User: What is the starting design, and how does it sit on its target?

Expert: It is an antibody Fv against a putative pterin-4-alpha-carbinolamine dehydratase from a Rhodothermaceae bacterium.

Target: MNRDPLDQKTLNDALASLQNWEFRNDRLTRTFKFADFREAVAFIVRIGFCADHLDHHPILYNVYNQVSIELTTHSAGNRVSQMDVLLAQAIDKVFGK

Starting design: VH: QVQLVQSGGGLVKPGGSLRLSCAASGFDFNFPYMSWIRQAPGKGLEWVSDINLFRDDKEYADFVKGRLTISRDNVKNSMYLHMNSLRVEDTAVYYCARTSSSDSVWGQGTLVTVSA VL: EIVMTQSPGTLSLSPGETATLSCRASQMVVDQLLAWYQQRRGQAPRLLIYGASKRATDTPDRFRGSGSGTDFILTISRLEPEDFAVYYCQYSFNSPQTFGQGTKLEIK

Predicted complex (target, then binder):
Amino acid sequence: MNRDPLDQKTLNDALASLQNWEFRNDRLTRTFKFADFREAVAFIVRIGFCADHLDHHPILYNVYNQVSIELTTHSAGNRVSQMDVLLAQAIDKVFGK
Amino acid sequence: QVQLVQSGGGLVKPGGSLRLSCAASGFDFNFPYMSWIRQAPGKGLEWVSDINLFRDDKEYADFVKGRLTISRDNVKNSMYLHMNSLRVEDTAVYYCARTSSSDSVWGQGTLVTVSA
Amino acid sequence: EIVMTQSPGTLSLSPGETATLSCRASQMVVDQLLAWYQQRRGQAPRLLIYGASKRATDTPDRFRGSGSGTDFILTISRLEPEDFAVYYCQYSFNSPQTFGQGTKLEIK
């Protein structure tokens, strides 16, 4: 599994396919909003299975019905790697796009 | 709908200090970065500083390091630019902004004038 | 550090004409992080184009972004009086955020 920082071309292609994710300062971020706290917590639990499967884990912020996710790869010096892209894609599938 | 409301500008002498304020309405979590961007009279836009609201990470332009400090108060949904040792060349309209790759929200701008 | 250079500095045109504004990066950039802003006199800037070519919310379809790599173009067709403003390109990969110096589009 590739945890090296993405080059510019690969990053550009990844960002084109991850249209709901934002890039800044070597992080991918997306915020998800749910009907209530229970649905937000259920989402966190579901993405926990995806993260453990990939052995790659997000930064999570949860306030009431919102879950904000930041993705970066610590071993890459806190840069975006292919593992962040794969996890973003898995999270999008859990949400249902 | 996020809105940014600014305050705190004014006239100061060289070497003086000011604090600029930026109060946010709406959600704080859509994009974690807030910025200060300035524009000298008749000139272009110039980035000053960023803060990541989740991690309290701060970045500064080289021309302001050591003189300007960005901070936040998450309870008040506010961001501040603490300005010290001001110079005549710091005269500008200062904008606070939330500029993601696909969206932006800007405050109305606050004039800072530094003159003897 | 990446420098964004805009040309021309000033462009004088009449309503109904087509404006072509250029932005050149000093090195290859990530196209998805290239944006165009409009600033009307006395107002804060507003996002027009992101990802080099995608129109932001409420951007009229007469605004078109194109280009890749180091060379980017903003084309404004059928100029309206409200389009006479200053336009900035911006690259926002890491800090610092980089703005071009601006192109002033003024009425002839």

All structures and binding outcomes here are predicted by a model, not measured. Numbering runs sequentially along each chain.

The light chain lies against the target's helix, from Gln8 to Ala16, and its Asn25–Asp26 loop. The heavy chain covers the strands bearing target Glu22, Arg24 and Tyr61. Each mutant is compared with the parent, the best design so far.

User: Is light p.Asp31Ser + p.Ser92Ile favourable for binding?

Expert: No, it is predicted to be strongly unfavourable. In the parent, light Asp31 makes a backbone hydrogen bond with target Asn12, and light Ser92 grazes target Phe23 and Arg24. The mutant has no reliable pose, so the cause is unclear.

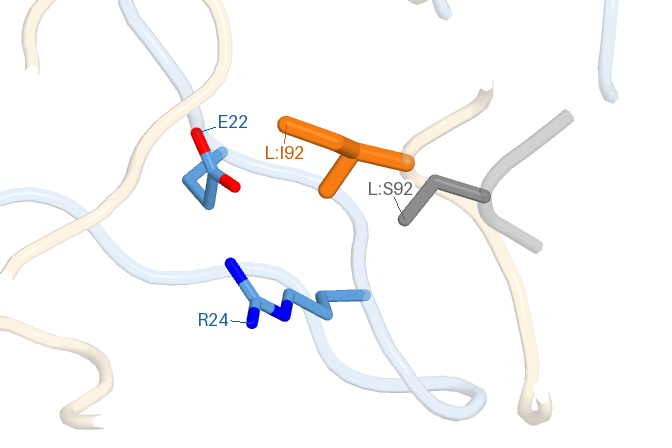
Light p.Ser92Ile near target Glu22 and Arg24, with the old side chain gray, the new one orange and the target blue. Only one of the repeated predictions is pictured each time, with dashes for its possible hydrogen bonds; the text goes by what most predictions agree on, which may be fewer bonds.

User: Does heavy p.Tyr33Phe + p.Ser100Phe favour binding or disfavour it?

Expert: It disfavours predicted binding sharply. Heavy Tyr33 rests against target Arg24 and Asn25, and heavy Ser100 against target Glu22. The mutant cannot be placed confidently; losing hydroxyls beside these polar residues may matter.

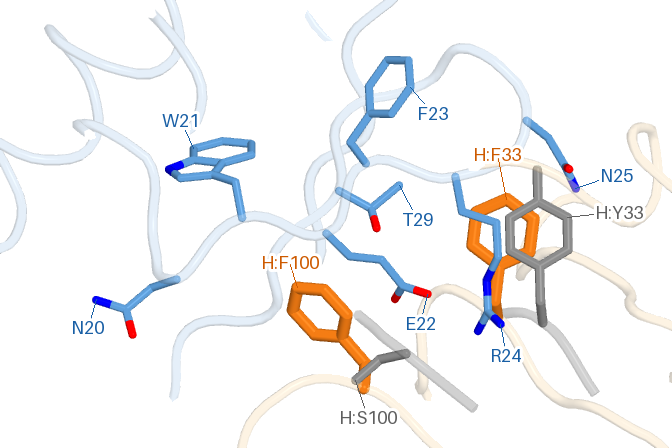
Heavy p.Tyr33Phe + p.Ser100Phe with target Glu22, Arg24 and Asn25.

User: Would heavy p.Ser100Val + light p.Asp31Asn + light p.Ser95Asn mature affinity?

Expert: No, predicted affinity erodes badly. The parent residues contact target Glu22, Asn12 and Asn25 respectively, the last two through backbone hydrogen bonds. Without a trustworthy mutant pose, no single mutation can be blamed.

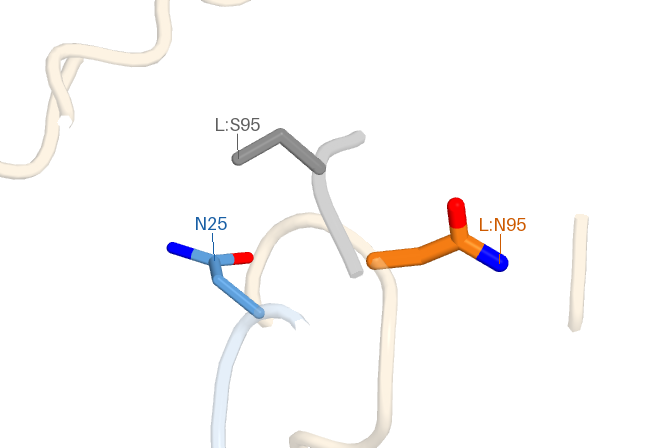
Light p.Ser95Asn beside target Asn25.

User: What happens to binding with heavy p.Phe27Tyr + heavy p.Phe54Tyr + light p.Tyr91Asn?

Expert: It is expected to fall steeply. Heavy Phe54 lies against target Tyr61, Ser68 and Glu70, while heavy Phe27 only brushes target Gln66, and light Tyr91 target Gln8. The mutant's placement is too uncertain to explain the loss.

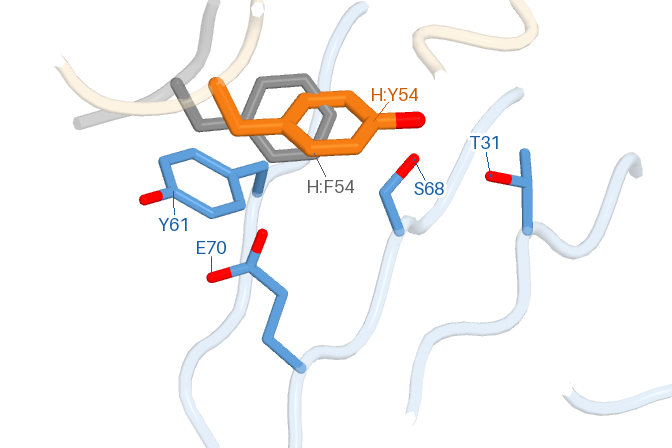
Heavy p.Phe54Tyr, overlaid on the parent's pose, near target Tyr61, Ser68 and Glu70.

User: Could heavy p.Phe31Gln + heavy p.Thr99Trp + light p.Val29Tyr cost some grip?

Expert: Yes, the modelled grip loosens. Heavy Gln31 trades packing against target Glu22 and Arg24 for a hydrogen bond to Arg24, and light Tyr29 gains a backbone bond with target Asn12. But heavy Trp99 loses threonine's backbone bond with target Arg24, and light Met28 loses its bond with target Gln8. These losses may outweigh the gains.

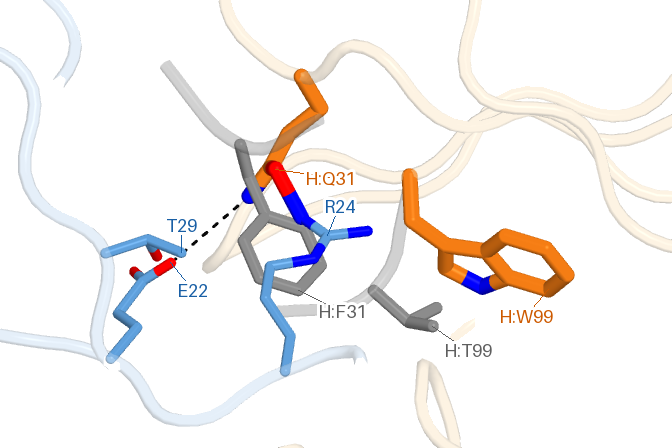
Heavy p.Phe31Gln + p.Thr99Trp with target Glu22, Arg24 and Thr29.

User: Is heavy p.Pro32Tyr + p.Thr99Val a favourable change?

Expert: No, the prediction is very unfavourable, and no dependable pose emerges. Heavy Pro32 normally sits against target Thr29, and heavy Thr99 bonds with target Arg24. Replacing proline may loosen the loop, and valine lacks threonine's hydroxyl.

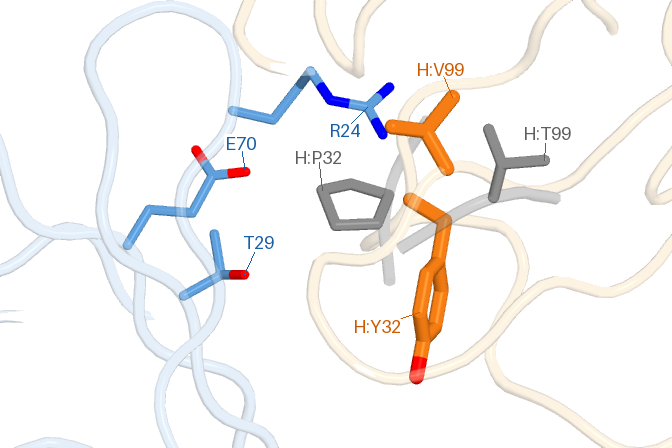
Heavy p.Pro32Tyr + p.Thr99Val, overlaid on the parent's pose, near target Arg24 and Thr29.

User: Does heavy p.Phe54Ile + p.Ser102Arg favour or disfavour binding?

Expert: It favours predicted binding, and this mutant becomes the parent. Heavy Ile54 keeps the contact with target Tyr61 but leaves Ser68 and Glu70. Heavy Arg102 gives up serine's hydrogen bond to target Glu22 and reaches the loop at Gln19. That reach may help, though the contacts do not clearly explain the gain.

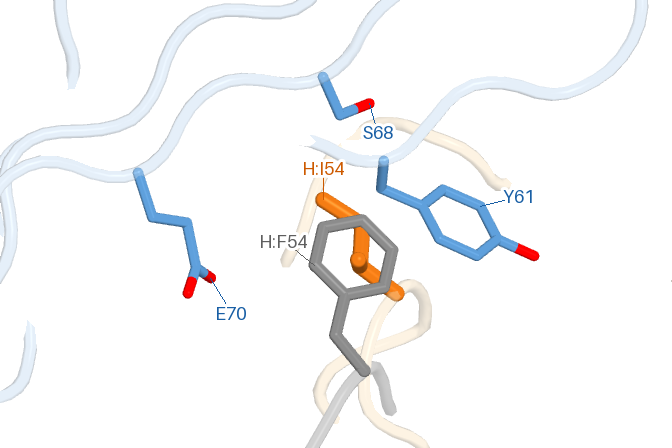
Heavy p.Phe54Ile with target Tyr61, Ser68 and Glu70.

User: Would heavy p.Tyr33Ser + light p.Gln32Glu count as affinity-maturing?

Expert: No, computed affinity erodes severely, with no credible pose. In this parent, heavy Tyr33 lies against target Arg24 and hydrogen-bonds to Asn25, which serine is probably too short to do. Light Gln32 nestles against target Asn12, Leu15 and Ala16, an uncharged patch that may resist glutamate.

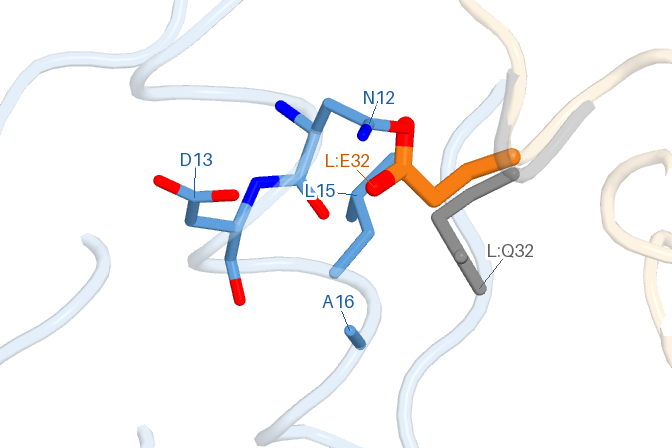
Light p.Gln32Glu, overlaid on the parent's pose, near target Asn12, Leu15 and Ala16.

User: What happens to binding with heavy p.Arg102Thr + light p.Val30Ile?

Expert: It is predicted to drop a long way. Light Ile30 adds target Leu11 to its contacts with Gln8 and Asn12, but heavy Thr102 scarcely reaches target Gln19, and heavy Phe31 leaves target Glu22. This suggests that arginine's length is useful.

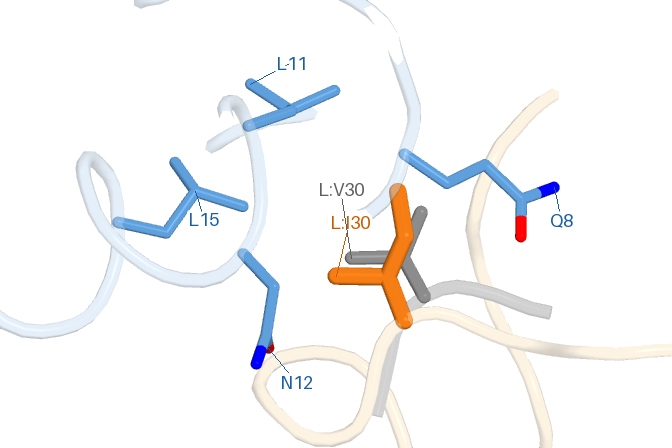
Light p.Val30Ile with target Gln8, Leu11 and Asn12.

User: Could heavy p.Asp28Thr + heavy p.Arg55Leu + light p.Phe93Arg weaken the grip?

Expert: Yes, the predicted grip loosens greatly. Heavy Thr28 loses a salt bridge with target Lys33 and a hydrogen bond to Gln66. Heavy Leu55 removes a like charge beside target Arg27, but also a salt bridge with Glu70. Light Arg93 pairs with target Asp26 yet abandons Leu11 and Phe23, a hydrophobic patch probably better served by a ring.

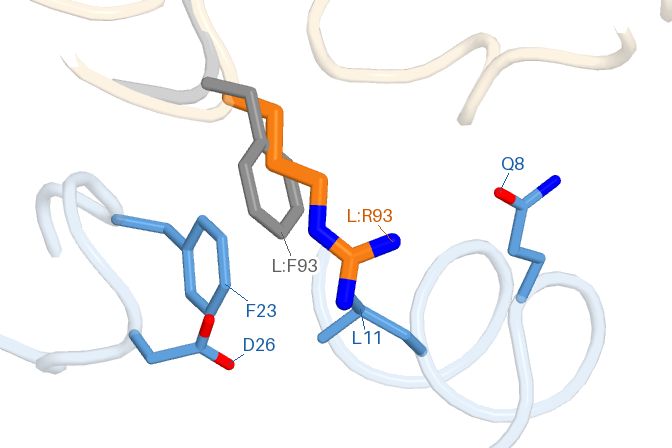
Light p.Phe93Arg with target Leu11, Phe23 and Asp26.

User: Is heavy p.Tyr33Glu + light p.Asn94Thr favourable?

Expert: No, it is modelled as highly unfavourable, with an uncertain pose. Light Asn94 only skims target Arg24 and Asn25 in this parent. Heavy Glu33 could in principle pair with target Arg24, but every replacement of heavy Tyr33 so far accompanies a large loss, hinting that both ring and hydroxyl matter.

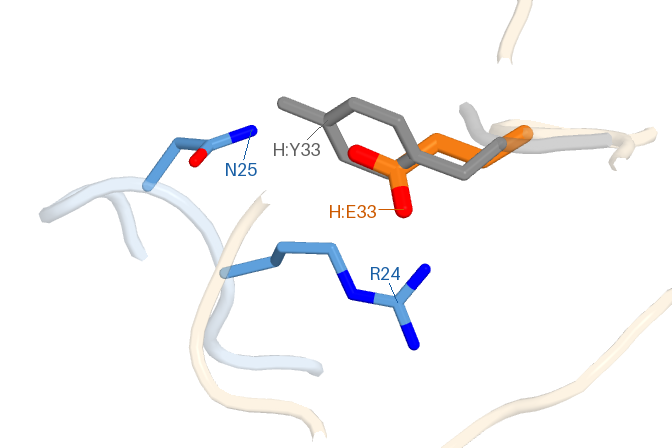
Heavy p.Tyr33Glu, overlaid on the parent's pose, near target Arg24 and Asn25.

User: Does heavy p.Asn30Tyr + light p.Asp31Tyr favour binding or disfavour it?

Expert: It strongly disfavours binding in the prediction. Heavy Tyr30 leaves target Thr31, giving up a backbone hydrogen bond, for Tyr61, Val63 and Ser68. Light Tyr31 keeps its backbone bond with target Asn12 and adds packing there. Heavy Phe31 loses target Glu22, so the added bulk may shift the heavy loop.

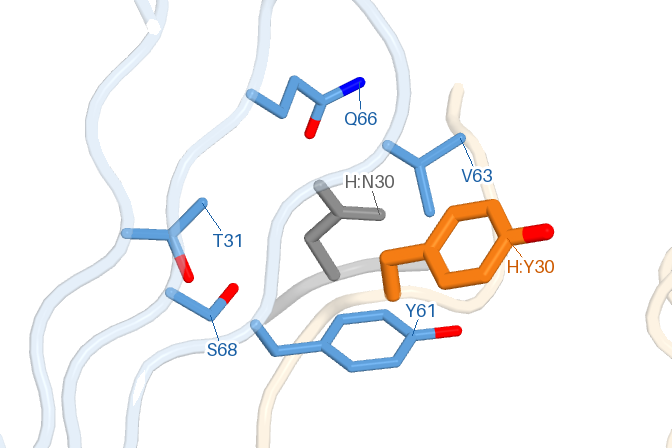
Heavy p.Asn30Tyr with target Thr31, Tyr61, Val63 and Ser68.

User: Would heavy p.Asn30Asp + p.Ser101Thr mature affinity?

Expert: No, predicted affinity stays about flat, so the parent stands. Heavy Asp30 keeps the backbone bond with target Thr31 and adds a salt bridge with Lys33. Heavy Thr101 preserves serine's bonds to target Glu22. The new bridge may add little because heavy Asp28 already pairs with that lysine.

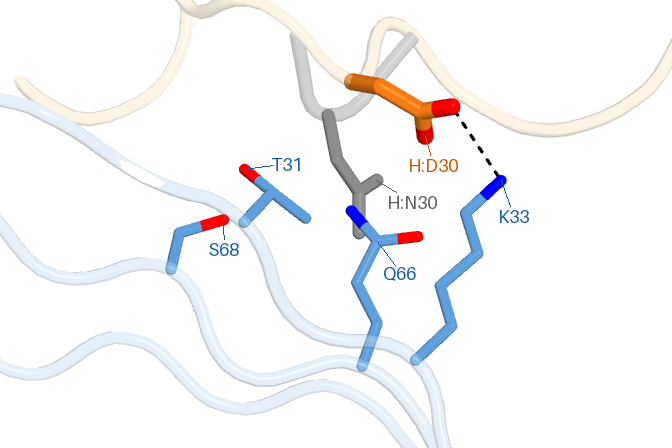
Heavy p.Asn30Asp with target Thr31 and Lys33.

User: What happens to binding with heavy p.Ser101Met + light p.Ser92Phe?

Expert: It is expected to stay put, leaving the parent unchanged. Heavy Met101 keeps the backbone bond with target Glu22 but swaps the side-chain bond for packing against Leu15, Glu22 and Phe23. Light Phe92 likewise trades a backbone bond with target Arg24 for packing. Gains and losses seem to cancel.

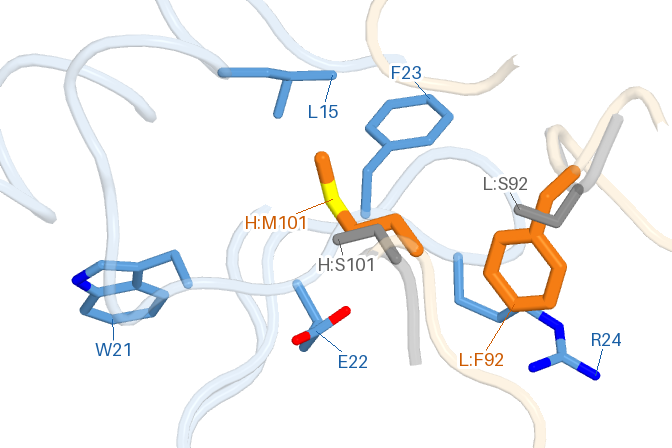
Heavy p.Ser101Met + light p.Ser92Phe with target Leu15, Glu22, Phe23 and Arg24.

User: Could light p.Ala56Tyr + p.Phe93Tyr cost some grip?

Expert: No, the computed grip tightens, making this the new parent. Light Tyr93 retains the contacts with target Leu11, Phe23 and the Asn25 backbone, and adds a hydrogen bond to Asp26. Heavy Arg102 also gains a salt bridge with target Glu22. Light position 56 has no steady contact before or after, so the hydroxyl on light Tyr93 is the likelier cause, though it is not isolated.

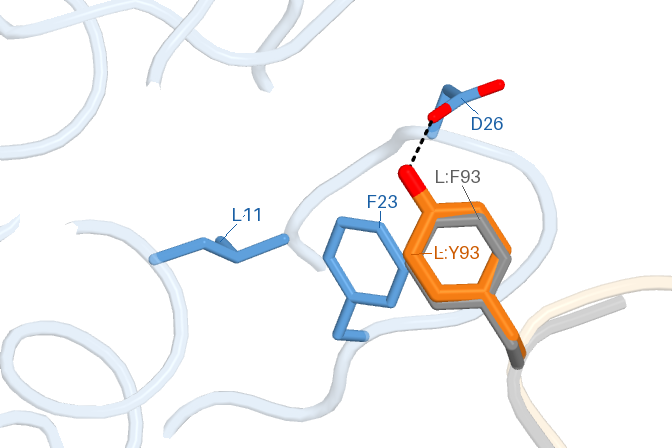
Light p.Phe93Tyr with target Leu11, Phe23 and Asp26.

User: Is heavy p.Ser101Asn + light p.Lys54Thr + light p.Gln97Leu favourable?

Expert: Yes, it is predicted to be favourable, and it is carried forward. Heavy Asn101 keeps both kinds of bond to target Glu22, settles against Glu22 and Phe23, and bonds to the Phe23 backbone. Light Leu97 rests on target Arg24 as glutamine does, and light position 54 stays out of steady contact. Heavy Phe31 loses target Glu22 and Arg24, but asparagine's combination of packing and bonding may compensate.

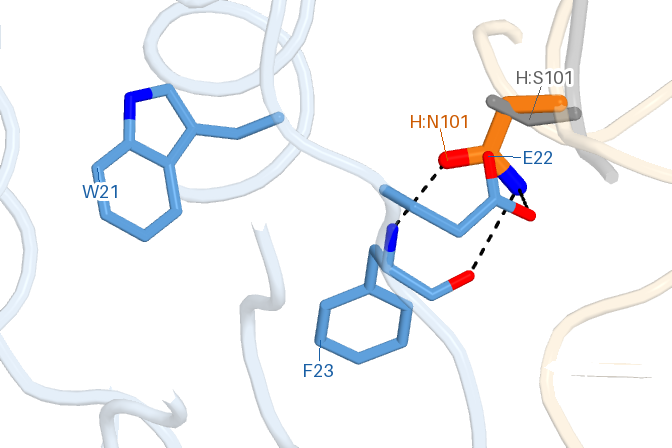
Heavy p.Ser101Asn with target Trp21, Glu22 and Phe23.

User: Which design is best overall?

Expert: That last mutant, predicted to bind far better than the start. It carries heavy p.Phe54Ile + p.Ser101Asn + p.Ser102Arg and light p.Lys54Thr + p.Ala56Tyr + p.Phe93Tyr + p.Gln97Leu.

Final design: VH: QVQLVQSGGGLVKPGGSLRLSCAASGFDFNFPYMSWIRQAPGKGLEWVSDINLIRDDKEYADFVKGRLTISRDNVKNSMYLHMNSLRVEDTAVYYCARTSNRDSVWGQGTLVTVSA VL: EIVMTQSPGTLSLSPGETATLSCRASQMVVDQLLAWYQQRRGQAPRLLIYGASTRYTDTPDRFRGSGSGTDFILTISRLEPEDFAVYYCQYSYNSPLTFGQGTKLEIK

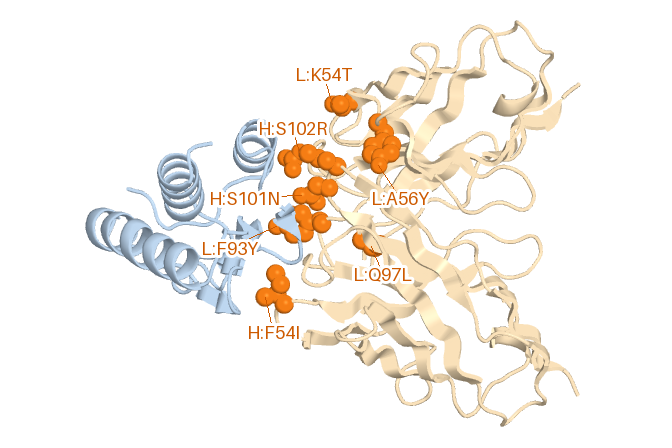
The final complex, with the target pale blue, the binder pale orange and the side chains that differ from the start as orange spheres.

User: What does this target want from a binder?

Expert: The predictions favour hydrogen bonds combined with packing along target Glu22 to Asp26. That means tyrosine at heavy 33 and light 93, threonine at heavy 99 and an amide at heavy 101. A long arginine at heavy 102 reaches the backbone of target Leu15, Gln19 and Trp21.

On the target's helix, they favour light Val30, Gln32 and Leu33 for packing, with light Asp31 retained. Across the strands, they favour hydrophobic heavy Ile54 against target Tyr61, and heavy Asp28, Asp50 and Arg55 paired with target Lys33, Arg24 and Glu70 respectively.

They argue against replacing heavy Tyr33, putting hydrophobic residues at heavy 99 or 100, shortening heavy Arg102, or trading the ring at light 93 for a charge. Every mutant combines mutations, so these preferences for individual positions remain inferences.